# A nanobody against an archaeal LysR family regulator

The target was an archaeal LysR family transcriptional regulator, possibly a single domain of it.

Target sequence: MKLKPKFKLWLEMDGKPIIGEGKADLLMEIYETGSLSAAARNLNISYRHAHEMVSELNERCGMEIIATEVGGASGGGTRLTKKGRKLVESYLAMKDGLENWLESQTI

Starting nanobody, numbered sequentially along the chain: EVKLVESGGGLVQPGGSLRLSCAASGSLLSFAIVGWYRQTPGKQRDLVADITKFELTEYGDSVKGRFTISRDNTKNTVYLQMNSLKPEDTAVYYCYGNTQDDDDYWGQGTQVTVSS

In silico complex, binder last:
């Protein structure tokens, strides 16, 4: 029997869950597409669910992690704020570190 | 203390190109975000472009598609390639760094002038 270790990672603030894999995937799709509806489609979740995830993230962080922009030259959209980009990068950096460590282990 | 030093500014004709460089005196990796802002007299500094350690980028709407930000962590340098320059791009360009703890660092600025 060959077992392969896996992990679940989430970051907390003051004992509250802030960001795990699901929210990190959503933030990255928002970054890539500039659109909450496109991000939701790419992740195969409803727009309502994606909107709830964004609202919860902003509320629990006590700051804007995601912002909506009114139309300009390229139209309106949804983007990560500066703090949003820092947050998702903190999660990805930790995830990458854990993945690299696990690949060096034998069970 | 890390210092940021810009170079590459100057005078260029409309439609021309310039490449700005910003050298960090320490490790560029001490910043969560590095990039460029610009300022015209009497106005606030506006984002031109910034980039994270893992190369997530943000561009100002007026420069998207014309400007490209990049970083070279081994040379501790961030670059701004500016193509298809317009008179509206005339400004002082400031190198910018922001730490994980949200401390801001600014360069001295370099003048870019786009004129016939």
């Amino acid at each position: 029997m060959k077992l392969k270790p896996k992990f679940k990672l989430w970051l907390e603030m003051d004992g509250k869950p802030i960001i795990g894999e699901g929210k990190a995937d959503l933030l990255m799709e928002i970054y890539e597409t500039g659109s909450l509806s496109a991000a939701a489609r790419n992740l195969n979740i409803s727009y309502r669910h994606a909107h709830e995830m964004v609202s919860e993230l902003n509320e629990r962080c006590g700051m804007e992690i995601i912002a909506t922009e009114v139309g300009g030259a390229s139209g309106g959209g949804t983007r990560l704020t500066k703090k949003g980009r820092k947050l998702v990068e903190s999660y990805l950096a930790m995830k990458d570190g854990l993945e690299n460590w696990l690949e060096s282990q034998t069970i | 203390e890390v210092k940021l030093v810009e170079s590459g500014g100057g005078l260029v004709q409309p439609g021309g190109s310039l490449r700005l460089s910003c050298a960090a005196s320490g490790s560029l990796l001490s910043f969560a975000i590095v990039g460029w802002y610009r300022q015209t007299p009497g106005k606030q500094r506006d984002l031109v472009a910034d980039i994270t350690k893992f190369e997530l980028t943000e561009y100002g709407d007026s420069v998207k598609g014309r400007f490209t930000i990049s970083r070279d962590n081994t040379k501790n340098t961030v670059y701004l390639q500016m193509n298809s320059l317009k008179p509206e791009d005339t400004a002082v360009y400031y190198c910018y760094g922001n730490t994980q703890d949200d401390d801001d660092y600014w360069g001295q600025g370099t003048q870019v002038t786009v004129s016939s």

Every structure and binding effect here was computed rather than measured.

## The CDR loops and the target's helices

Computed against the starting design, our first parent, the variant with I33H, T52I and E58K was strongly negative for binding. No reliable pose emerged. In the parent, CDR1's I33 had rested against target K82 and K86, and CDR2's T52 had hydrogen-bonded to target E89, which an isoleucine side chain cannot do. Binder E58 had only grazed the target. Any of these substitutions could have contributed.

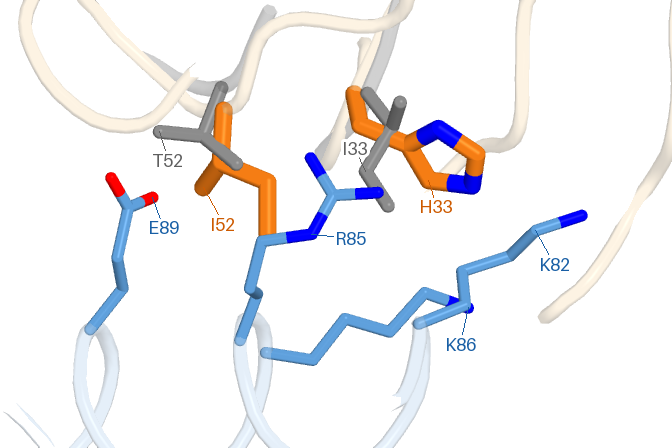
T52I and I33H overlaid on the parent's pose near target K82, R85, K86 and E89, with old side chains gray, new ones orange and target residues blue. In every panel, a dashed line is a polar contact in that particular model; a bond that most other predictions lack is treated as absent in the text.

With F54D and D102L in place, predicted binding fell sharply, leaving no trustworthy pose. Consider the charges. F54D put an acid where a ring had lain against target E89, L92 and A93, while D102L removed CDR3's salt bridges to target K83 and K86.

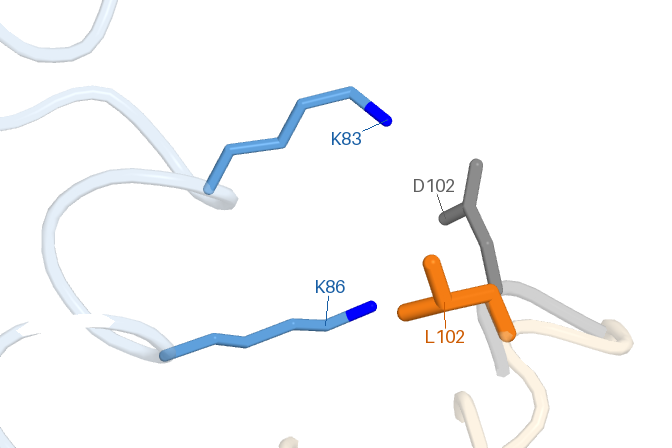
D102L overlaid on the parent's pose, beside target K83 and K86.

Honestly, the T52H variant looked like a big step backward in the prediction, and its pose was uncertain. This substitution came alone, so we can assign the loss. The binder's small threonine had both touched and hydrogen-bonded to target E89, and a histidine ring was probably too bulky there.

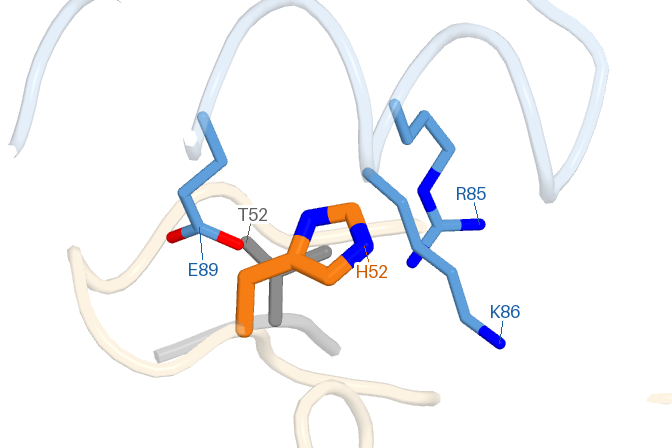
T52H with target R85, K86 and E89.

Judged against the parent, F54W, L56I and Y96M diminished predicted binding. The tryptophan added a hydrogen bond to target E89 and reached target D96, and the isoleucine kept the leucine's contacts with target M28, Y31 and R85. But CDR3's Y96 had hydrogen-bonded to target K82, where methionine made no lasting contact, and binder T52 stopped packing against E89. Those losses may have outweighed the gains.

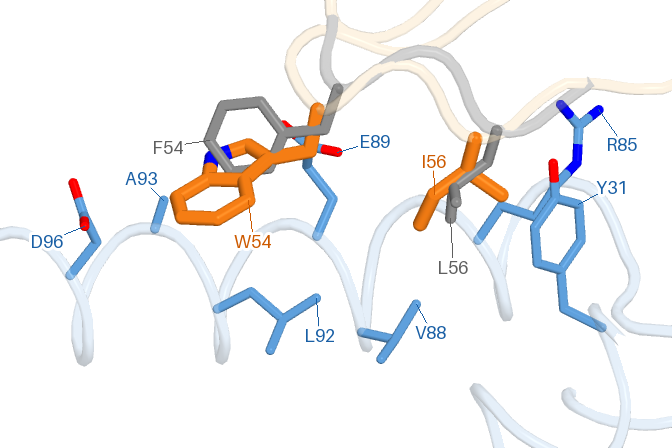
F54W and L56I with target Y31, R85, V88, E89, L92, A93 and D96.

Applied to the parent, D50Y and F54L strongly disfavored binding in the model, and the complex could not be placed reliably. Tyrosine removed the charge behind CDR2's salt bridge from D50 to target R85, while leucine replaced the ring beside target E89. This variant could not separate the two effects.

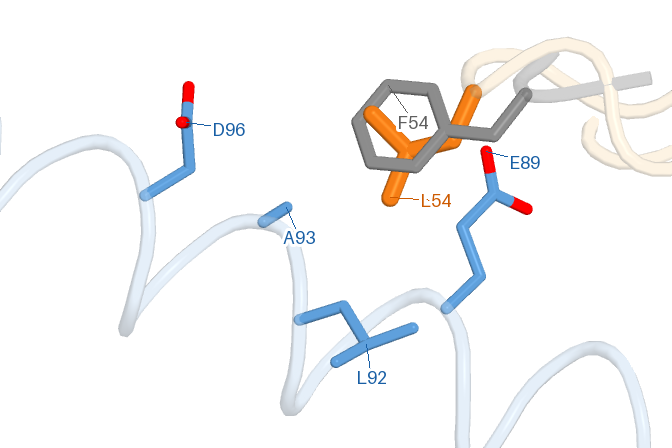
F54L near target E89, L92, A93 and D96.

## CDR2 along Y31, R85 and E89

Computed against the parent, E55G was positive for binding, and this variant became the new parent. Both glutamate and glycine only brushed target Y31 and E89, so their own contacts did not explain it. Perhaps removing an acid near E89 eased repulsion, or glycine let the loop settle. Nearby, binder T52 now packed against target R85, and L56 made a backbone hydrogen bond to it.

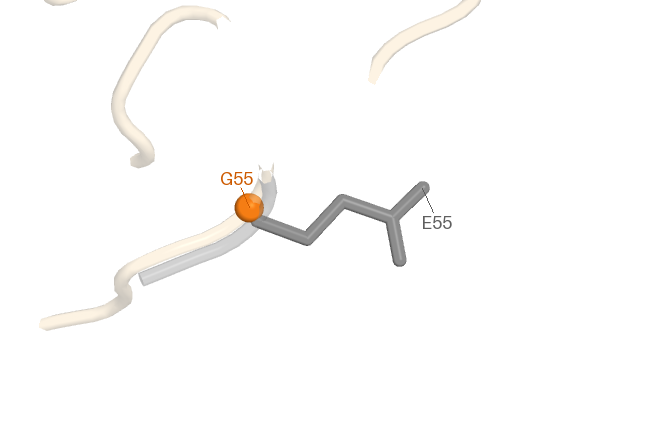
E55G, with no target residue near enough to be drawn.

With T52A, L56K and N98H in place, predicted binding dropped steeply, and no dependable pose remained. Alanine lacked the hydroxyl for target E89. Lysine brought a positive charge to where leucine had nestled against target M28, Y31 and R85. Histidine replaced the CDR3 asparagine that had hydrogen-bonded to target K86. Each was a plausible cause.

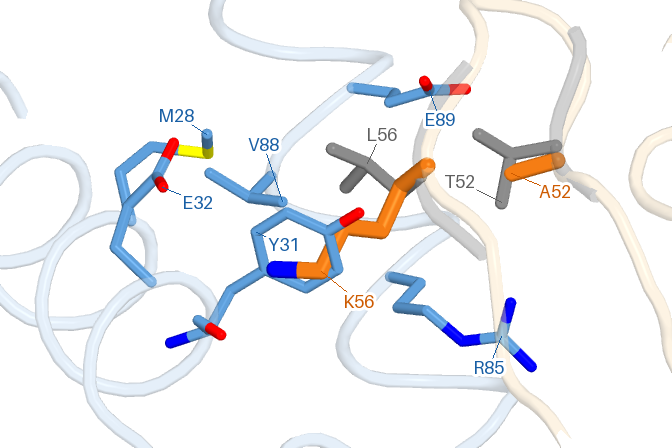
L56K and T52A overlaid on the parent's pose, near target M28, Y31, R85 and E89.

Honestly, the variant with S30I and I51T looked like an improvement in the model, and both substitutions were carried forward. Position 30 in CDR1 made no stable contact before or after, and the new threonine in CDR2 came just within reach of target R85. Binder G55, however, gained a backbone hydrogen bond to target Y31. The benefit may have come indirectly, through loop shape.

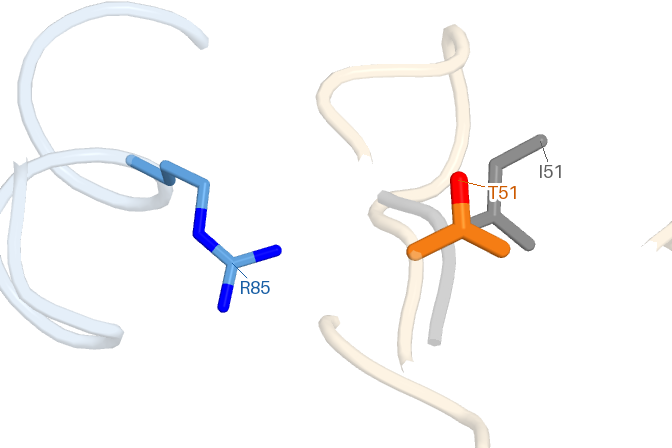
I51T beside target R85.

Judged against this new parent, D50N and F54L greatly diminished predicted binding, with no convincing pose. Binder F54 had still been lying against target E89. Notice, though, that asparagine is nearly the shape of aspartate but has no charge, so it could not preserve the salt bridge to target R85.

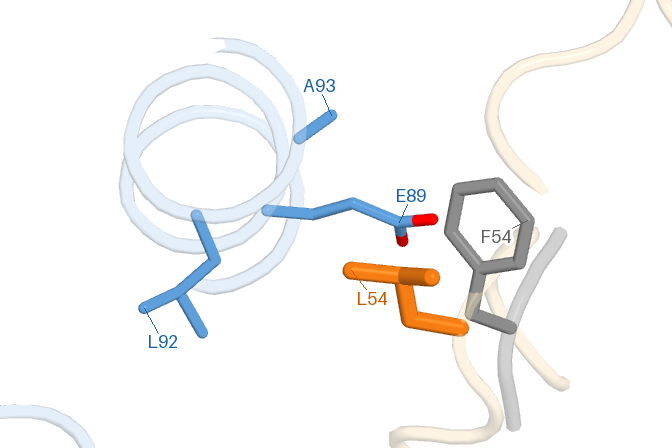
F54L with target E89, L92 and A93.

Applied to the parent, I33V, D50P and E58S heavily disfavored predicted binding, and the pose was again unresolved. Valine shortened the side chain facing target K82 and K86. The other substitutions removed acids from a basic surface: binder D50 had paired with target R85, while binder E58, in this parent, had paired with target R79 and leaned on R85.

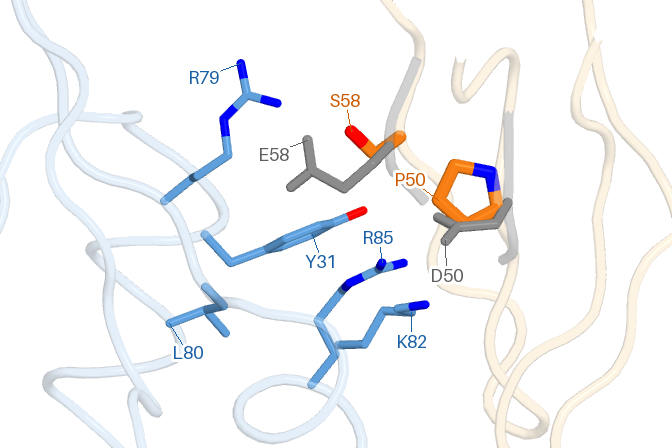
E58S and D50P overlaid on the parent's pose, near target R79, L80, K82 and R85.

Computed against the parent, F54L with G55R was about flat for binding, and the parent stayed. Leucine kept both the packing and the backbone hydrogen bond to target E89. Arginine lost glycine's backbone bond to target Y31, while binder Y96 gained packing against target K82. So leucine could be accommodated at 54, which suggested that position 50 lay behind the earlier losses involving F54L.

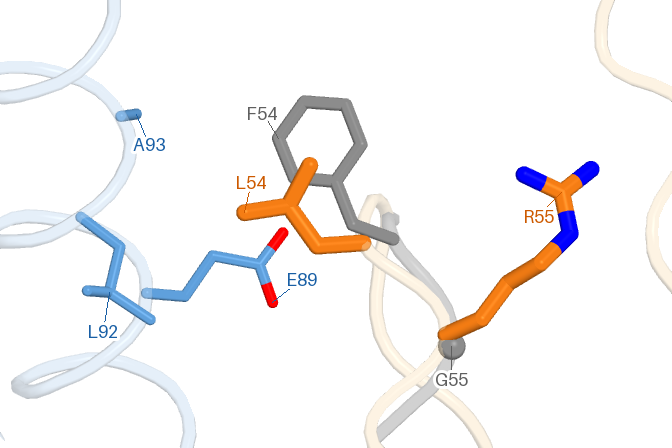
F54L and G55R with target E89, L92 and A93.

## Around the target's K82, R85 and K86

With D50H alone in place, predicted binding plunged, and no credible pose was found. Histidine is larger than aspartate and mostly neutral, a poor substitute in the salt bridge to target R85. Changing this one binder position was enough to undo the modelled complex.

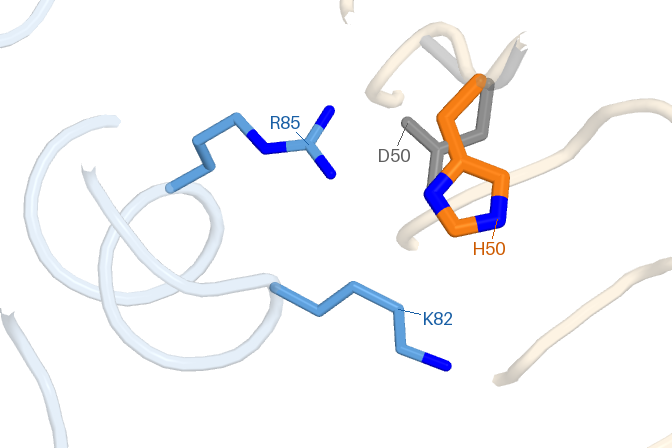
D50H overlaid on the parent's pose, beside target K82 and R85.

Honestly, the variant with D50S, Y96I and N98S looked like a major step backward computationally, with no settled pose. It replaced the binder's polar partners for target R85, K82 and K86, respectively. Losing D50 might have sufficed, so we learned little about the CDR3 substitutions.

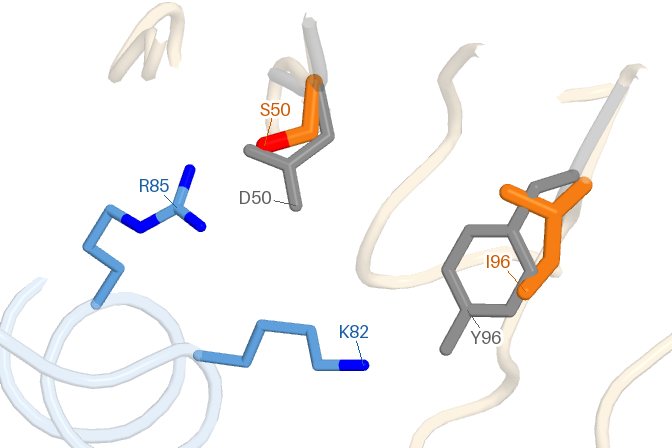
D50S and Y96I overlaid on the parent's pose, near target K82 and R85.

Judged against the parent, F54Y, Y96K and D102F severely diminished predicted binding and left the pose in doubt. F54Y merely added a hydroxyl to the ring by target E89. Charge seemed the likelier problem: Y96K put a lysine where tyrosine had hydrogen-bonded to target K82, and D102F gave up the salt bridges to target K83 and K86.

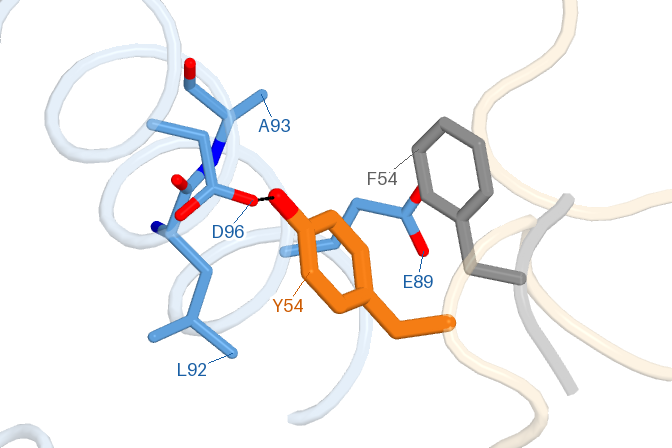
F54Y near target E89, L92, A93 and D96.

Applied to the parent, V34A, K53R and Y96D favored predicted binding, and all were carried forward. Position 34 in CDR1 stayed off the interface. Binder K53 had by now drifted to a glancing contact with target E89, and with arginine the backbone hydrogen-bonded to it again. The new aspartate lost tyrosine's hydrogen bond and only skimmed target K82, though its charge may have suited that basic patch. No substitution could be credited alone.

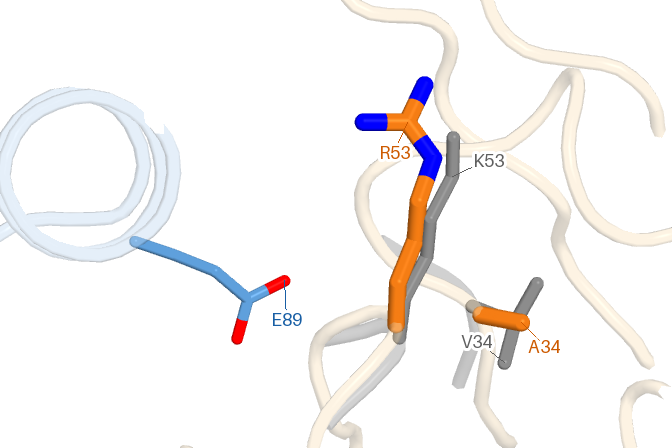
K53R and V34A, with target E89.

Computed against that parent, G55A with E58Y was strongly negative for binding. Alanine kept the backbone hydrogen bond to target Y31, but tyrosine made only faint contact with target R79 and R85, where glutamate had packed against R85. Losing an acid beside these arginines may have mattered, although such modest contact changes did not fully explain so large a drop.

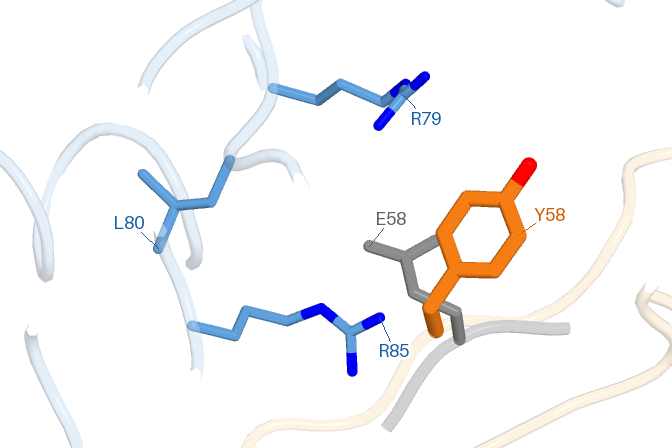
E58Y with target R79, L80 and R85.

## The whole interface

The best design overall carried S30I, V34A, I51T, K53R, E55G and Y96D. It was predicted to bind far better than the start, and its interface was modelled with confidence.

Final sequence: EVKLVESGGGLVQPGGSLRLSCAASGSLLIFAIAGWYRQTPGKQRDLVADTTRFGLTEYGDSVKGRFTISRDNTKNTVYLQMNSLKPEDTAVYYCDGNTQDDDDYWGQGTQVTVSS

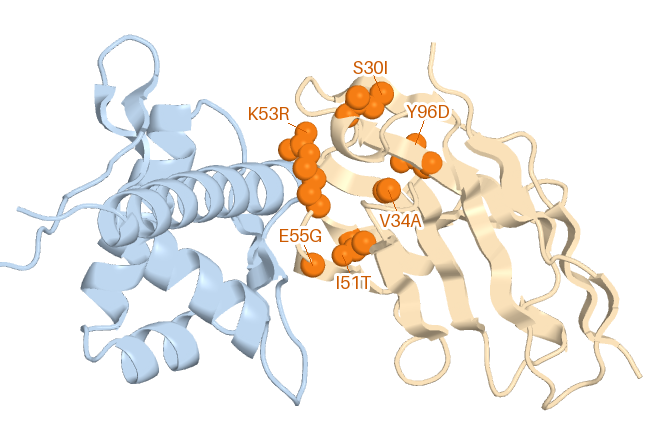
The final complex, with the target pale blue, the binder pale orange and side chains that differ from the start as orange spheres.

So what did this target want? The predictions favored acids facing its basic helical surface. The clearest case was binder D50 against target R85, since every replacement came with a large loss. Binder D102 against target K83 and K86, and E58 beside R85, pointed the same way, though neither was tested alone. Binder A32 and I33 supplied nonpolar packing on target K86, where N98 and the T99 backbone added hydrogen bonds. Target K82 met I33 and a hydrogen bond from framework Y37.

Along CDR2, the predictions favored a small, hydrogen-bonding threonine at 52 for target E89, a hydrophobic side chain at 54, glycine at 55, and leucine at 56 against target M28, Y31 and R85. The loop's backbone mattered too, bonding to E89 from 53 and 54, to Y31 from 55 and 57, and to R85 from 56.

The predictions argued against removing the charge at 50 or adding bulk at 52 and, less firmly, against bringing lysines up to the target's basic patch. The substitutions that were kept mostly lay at the margins of the interface and left its central side chains intact.